Student: The target is the RNA polymerase sigma-70 factor (ECF subfamily) from Leeuwenhoekiella.

Target sequence: MELNQEIIDRKITEAKTGSQSAYNYLLNAHWNMVYRFQMERTKDDFKAEEITIQTFSKAFNQLHIYDNKYRFSTWLLTISKNLHIDLIRKENSQQRLLSKEDKLNKVIDENPTPEDALITEQNLSELLAHIKKLKPRYQEMINLRYFQEMSYKEMAQTLDEPMSNVKVKLLRARRLLSDLIEKDQ

Starting minibinder: DDFREALREMLRAVRRLRRRFGGGDRRIHRILRRLRRLARSGPPTEDAFIMLLILAMALKRRVERLARRR

Computed backbone of the complex, before any changes:
Amino acid sequence: MELNQEIIDRKITEAKTGSQSAYNYLLNAHWNMVYRFQMERTKDDFKAEEITIQTFSKAFNQLHIYDNKYRFSTWLLTISKNLHIDLIRKENSQQRLLSKEDKLNKVIDENPTPEDALITEQNLSELLAHIKKLKPRYQEMINLRYFQEMSYKEMAQTLDEPMSNVKVKLLRARRLLSDLIEKDQ
Amino acid sequence: DDFREALREMLRAVRRLRRRFGGGDRRIHRILRRLRRLARSGPPTEDAFIMLLILAMALKRRVERLARRR
Repeated sequence: MELNQEIIDRKITEAKTGSQSAYNYLLNAHWNMVYRFQMERTKDDFKAEEITIQTFSKAFNQLHIYDNKYRFSTWLLTISKNLHIDLIRKENSQQRLLSKEDKLNKVIDENPTPEDALITEQNLSELLAHIKKLKPRYQEMINLRYFQEMSYKEMAQTLDEPMSNVKVKLLRARRLLSDLIEKDQ
Repeated sequence: DDFREALREMLRAVRRLRRRFGGGDRRIHRILRRLRRLARSGPPTEDAFIMLLILAMALKRRVERLARRR
């Protein structure tokens, strides 16, 4: 299980800049560890797979807060453990037997399962709504890069900015969009 | 674009795998539904691209487990 820490730290840095191969490296190196951890805890292949997917989704979206004083594997397992605890709490709330010993507000979690949430054109409308909350300059940059598929060089010419400024601003626009999506969740 | 092409290739691979394994694995079906949702998304965000990579790995590992049973 022990992987070369120097290589893992390098891949984390590359993933933060959007490298697909770096994300794939981290996934390939750690997938079975997280999956086996959750198989032991849940005894359920379906739950283990789902929690593993959620673990990497959360970890990669929060990669900027990873503290390399701890091994990346330890950080992943901590996230995974907490997601499993959250699942247990959600399942207990759905049994309609809310304990009166709970000191927090009682909220019955009636949210649909992940399978119930998979369908709709509404996902596109929600994404567009989040994009529209960005400042107009950031909306323009996302449109040029991802809808019109411009290279950084083409964007620099269109926006009358140096290519280095385009790269930095586009990275900022993506981070702001991701923050807006996470906040509304 | 690269995201949509990767998504199309992934959907074709899932279709081939379902045919090869008899089409009955409900967890491959669930991954397919999530991929179809991503295909109906608007412009690719970093989160959508990351989710595509995660689902591709989930599929790969599921297929490997099924293959070991044969």

Tutor: All structures and effects here come from computation, not from experiment.

Student: Binder Arg68 has no steady target contact. Which way is binding predicted to move with arginine 68 to alanine?

Tutor: Nowhere; it stays about flat. Alanine makes no steady contact either, so this side chain seems dispensable. The starting design remains our template.

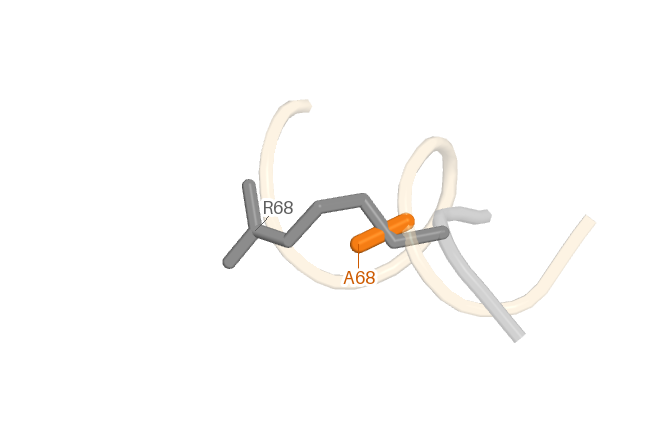
Arginine 68 to alanine, with the old side chain gray and the new one orange; target residues, blue in other close-ups, are too distant to appear. The close-ups each come from a single predicted structure, whose polar contacts are dashed; the discussion ignores those that don't recur across predictions.

Student: Binder Arg34 forms a salt bridge with target Glu50. Is arginine 34 to tyrosine favourable or unfavourable?

Tutor: Favourable, by prediction. Tyr34 hydrogen-bonds to Glu50 and packs against both it and target Ile53, while binder Arg26 and Arg30 gain contacts as the pose shifts. The ring probably helps by covering nonpolar surface while keeping a polar link. This mutant becomes the template.

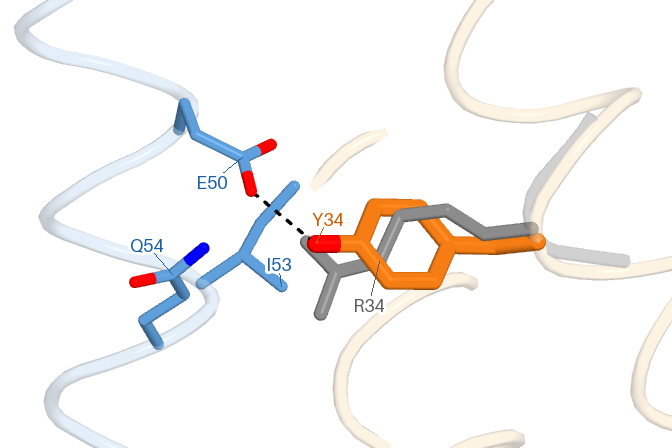
Arginine 34 to tyrosine near target Glu50, Ile53 and Gln54, with the old binder overlaid on the new pose.

Student: Binder Met51 only grazes target Ile53 and Ser57. What would you expect from methionine 51 to glutamate?

Tutor: Probably much weaker binding. Glu51 hydrogen-bonds to Ser57, but the binder adopts a different pose. One hydrogen bond may not repay the cost of putting a charge beside a hydrophobic patch.

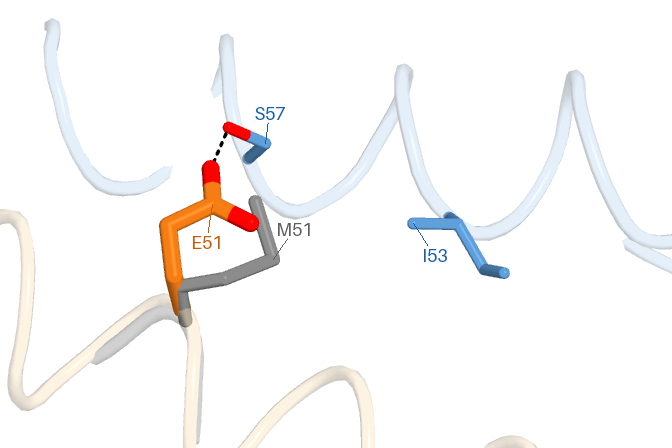
Methionine 51 to glutamate, with target Ile53 and Ser57.

Student: Binder Met57 lies against target Leu27, Asn28 and Trp31. With methionine 57 to glutamine, would binding get stronger?

Tutor: No, it is predicted to weaken. Gln57 still touches Leu27 and Trp31 and hydrogen-bonds to Asn28, but the pose shifts and binder Arg65 loses its salt bridge to target Asp45. An amide likely suits those nonpolar neighbours less than methionine does.

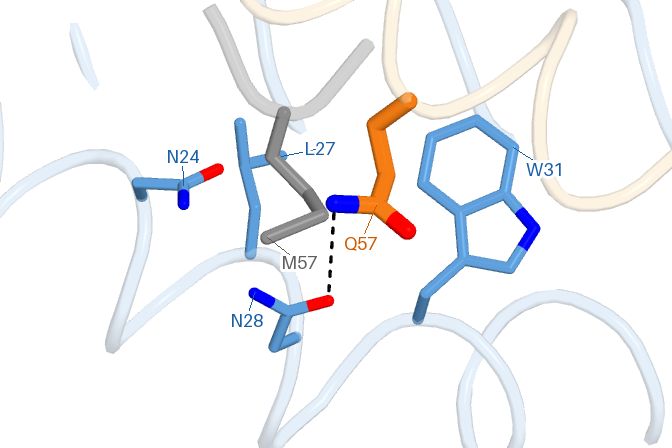
Methionine 57 to glutamine, with target Leu27, Asn28 and Trp31.

Student: Binder Arg27 touches target Asp45 and Phe46, forming a salt bridge with the aspartate. Is arginine 27 to histidine predicted to strengthen or weaken binding?

Tutor: To strengthen it greatly. His27 packs against Asp45, Phe46 and Glu49 and hydrogen-bonds to both acids. Salt bridges rearrange too, with binder Arg69 gaining one and Arg62 and Arg65 each losing one. A compact polar ring may fit here better than a long, flexible chain. This is the new template.

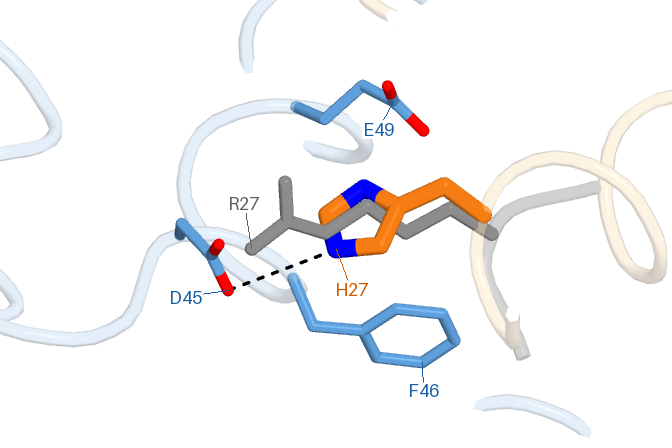
Arginine 27 to histidine near target Asp45, Phe46 and Glu49, with the old binder overlaid on the new pose.

Student: Binder Leu53 rests on target Gln20 and Tyr23. Where does leucine 53 to phenylalanine take binding?

Tutor: Downward, in the prediction. Phe53 touches Gln20 and Asn24 but not Tyr23. In the shifted pose, binder Arg61 loses its hydrogen bond to the backbone of target Asn28, and binder Arg69 its salt bridge. The ring may be too bulky here.

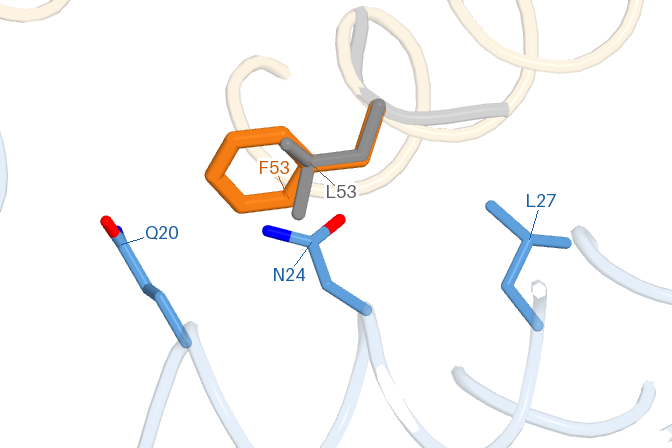
Leucine 53 to phenylalanine near target Gln20, Asn24 and Leu27, with the old binder overlaid on the new pose.

Student: Binder Arg65 packs against and hydrogen-bonds to target Tyr35, and pairs with target Glu49. Is arginine 65 to methionine favourable?

Tutor: It looks neutral in the model. Met65 keeps only the packing on Tyr35, suggesting that the arginine's polar links add little.

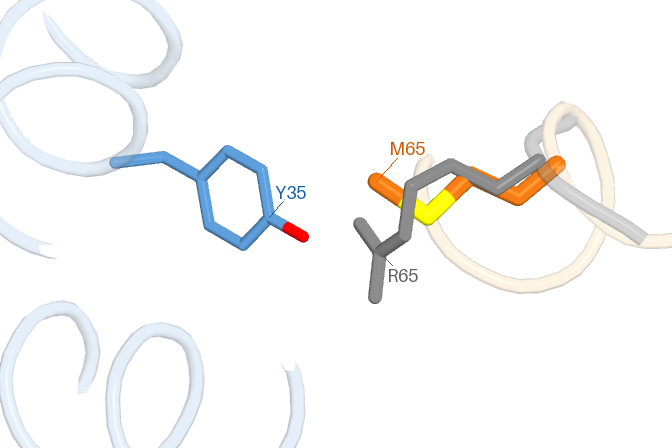
Arginine 65 to methionine, with target Tyr35.

Student: Binder Arg30 lies against target Phe46 and Glu50, hydrogen-bonds to the Phe46 backbone, and forms salt bridges with Glu49 and Glu50. What should arginine 30 to histidine do?

Tutor: Probably weaken binding. His30 still touches Phe46 and hydrogen-bonds to Glu50, but both salt bridges and the backbone bond disappear. This position appears to need arginine's reach and charge.

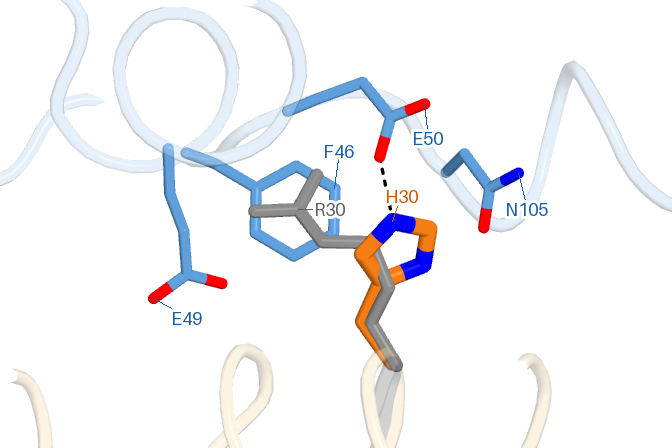
Arginine 30 to histidine near target Phe46, Glu49 and Glu50, with the old binder overlaid on the new pose.

Student: Binder Arg61 rests on target Trp31 and hydrogen-bonds to Asn28, including its backbone. If the binder carried arginine 61 to histidine, would it bind more strongly?

Tutor: Yes, the prediction is stronger binding. His61 gives up Asn28, hydrogen-bonds to Trp31, and packs against both Trp31 and Tyr35. Its ring plausibly suits that aromatic pair, although contacts elsewhere also change as the pose shifts. We carry this mutant forward as the template.

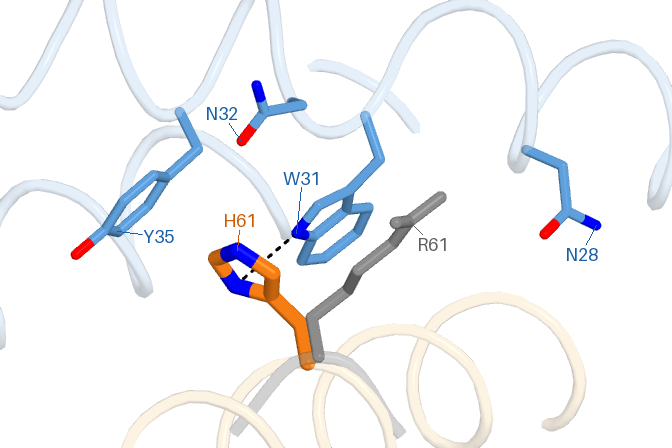
Arginine 61 to histidine, with target Asn28, Trp31 and Tyr35.

Student: Binder Ile50 sits against target Tyr23 and Phe60. Does isoleucine 50 to arginine strengthen or weaken predicted binding?

Tutor: Neither. Arg50 keeps both contacts and hydrogen-bonds to target Asn61, while binder His61 loses some of its own. Arginine's hydrocarbon stem can probably stand in for isoleucine.

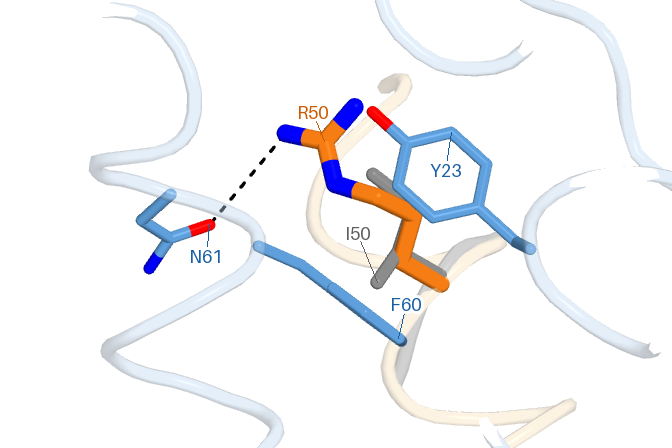
Isoleucine 50 to arginine, with target Tyr23, Phe60 and Asn61.

Student: Binder Ala58 contacts target Trp31 and Ile53. Which direction does binding move with alanine 58 to arginine?

Tutor: Sharply downward, by prediction. The mutant cannot be placed with confidence, so its contacts are unknown. A space that fits a methyl group likely has no room for a long, charged chain.

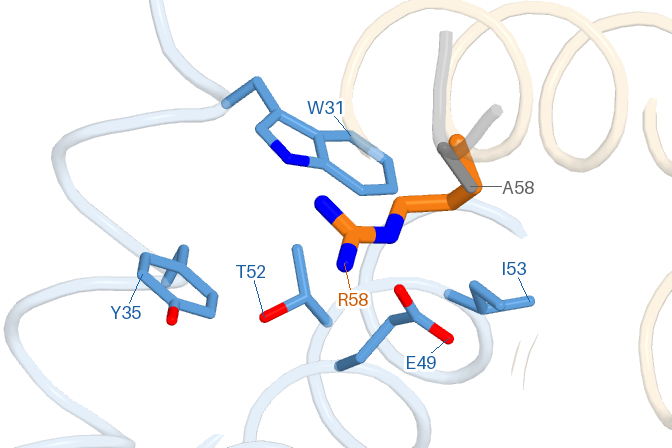
Alanine 58 to arginine, overlaid on the earlier design's pose near target Trp31, Tyr35, Glu49 and Ile53.

Student: Back at binder Ile50, against target Tyr23 and Phe60, is isoleucine 50 to tryptophan favourable or unfavourable?

Tutor: Neither; it is modelled as neutral. Trp50 keeps those partners and adds target Ser57 and Asn61. Together with the arginine mutant, this suggests a roomy position where extra contact brings little.

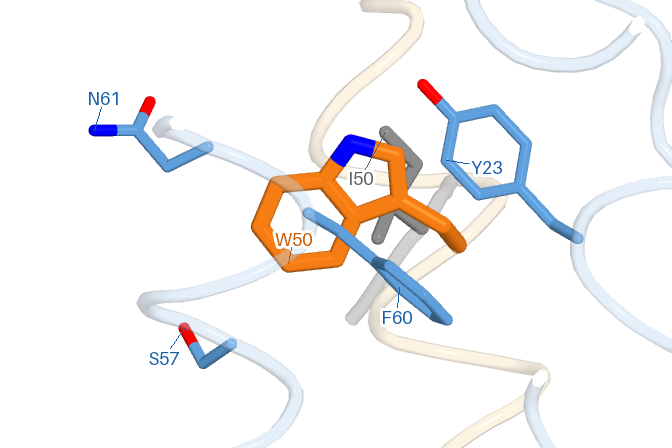
Isoleucine 50 to tryptophan, with target Tyr23, Ser57, Phe60 and Asn61.

Student: Binder Leu55 just brushes target Ile53. What do you expect leucine 55 to glycine to do, if anything?

Tutor: Probably weaken binding severely. Gly55 has no steady target contact, and the shifted pose separates binder Tyr34 from target Glu50 and breaks binder His61's hydrogen bond to target Trp31. Leucine's slight contact hardly explains this. It may support the binder's fold, and glycine also tends to destabilize helices.

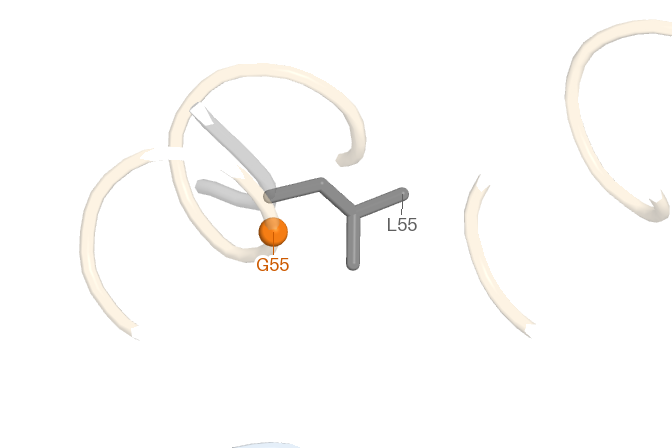
Leucine 55 to glycine, with the old binder overlaid on the new pose and no target residue near enough to draw.

Student: In the current template, binder Leu53 packs against target Gln20. Would leucine 53 to asparagine give stronger binding?

Tutor: No, predicted binding stays about the same. Asn53 hydrogen-bonds to Gln20 instead. Given the phenylalanine mutant, size may matter more here than polarity.

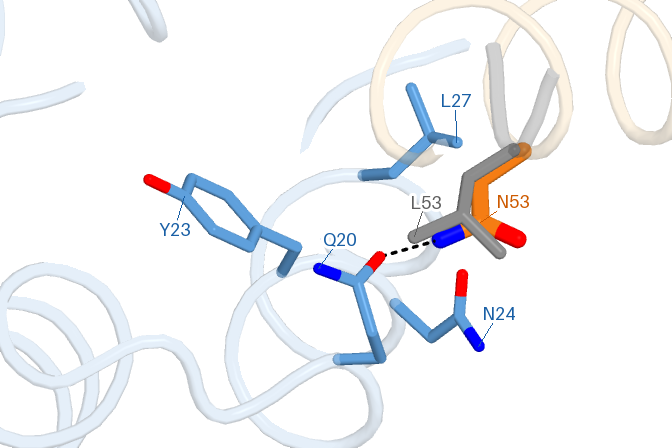
Leucine 53 to asparagine, with target Gln20, Tyr23 and Asn24.

Student: Binder Arg26 leans on target Phe46. Is arginine 26 to glutamine predicted to strengthen or weaken binding?

Tutor: Neither. Gln26 makes the same contact, so the charge seems unnecessary.

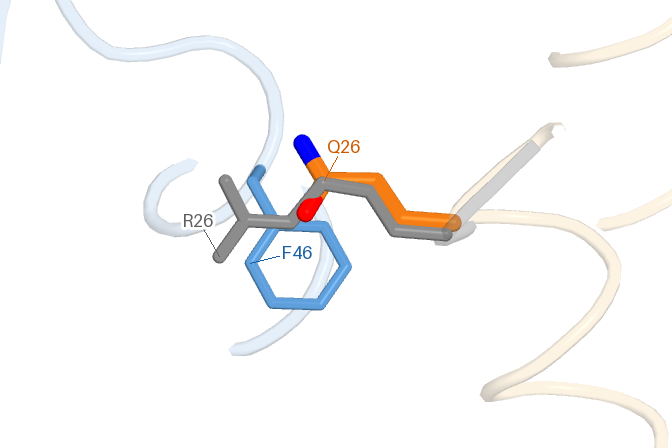
Arginine 26 to glutamine, with target Phe46.

Student: Binder Arg65 now has salt bridges to target Asp45 and Glu49, besides its packing and hydrogen bond with Tyr35. Which way does arginine 65 to alanine move binding?

Tutor: Nowhere much, in the prediction. Ala65 has no steady target contact, and binder His61 loses some contacts while His27 and Met57 each regain one. As with methionine, the arginine's links appear expendable.

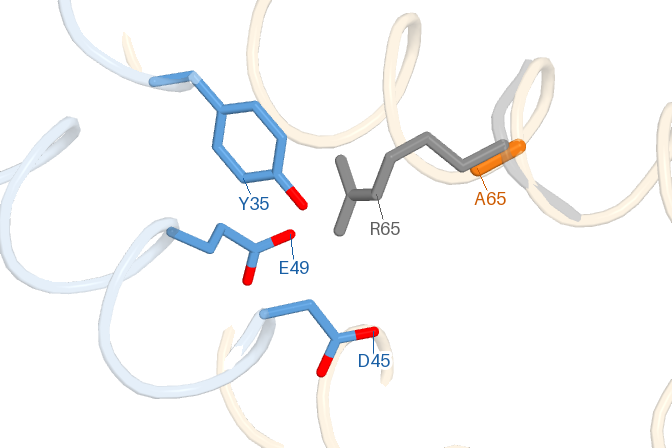
Arginine 65 to alanine, with target Tyr35, Asp45 and Glu49.

Student: Which design comes out best overall?

Tutor: The template with three substitutions: arginine 34 to tyrosine, arginine 27 to histidine and arginine 61 to histidine. It is predicted to bind far better than the starting design, with a confidently modelled interface.

Final sequence: DDFREALREMLRAVRRLRRRFGGGDRHIHRILRYLRRLARSGPPTEDAFIMLLILAMALKHRVERLARRR

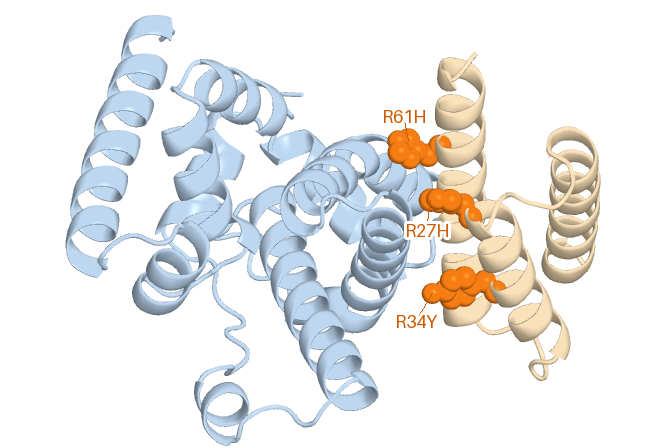
The final complex, with the target pale blue, the binder pale orange and the substituted side chains as orange spheres.

Student: What does this target want from a binder?

Tutor: The predictions favor covering two neighbouring patches. Around target Asp45, Phe46, Glu49 and Glu50, they favor polar rings at binder positions 27 and 34, histidine and tyrosine respectively, with arginine kept at 30 to reach both glutamates.

Around target Trp31 and Ile53, they favor nonpolar methionine at binder position 57, small alanine at 58, and histidine at 61 against target Trp31 and Tyr35. Binder Ile54 lies central to this hydrophobic face, though no mutant tests it. Binder positions 26, 50, 65 and 68 tolerate the substitutions tried.

The predictions argue against a negative charge at binder position 51, a bulky ring at 53, glycine at 55 and a long, charged chain at 58. An added hydrogen bond is no guarantee of improvement, and a residue that scarcely touches the target can still matter.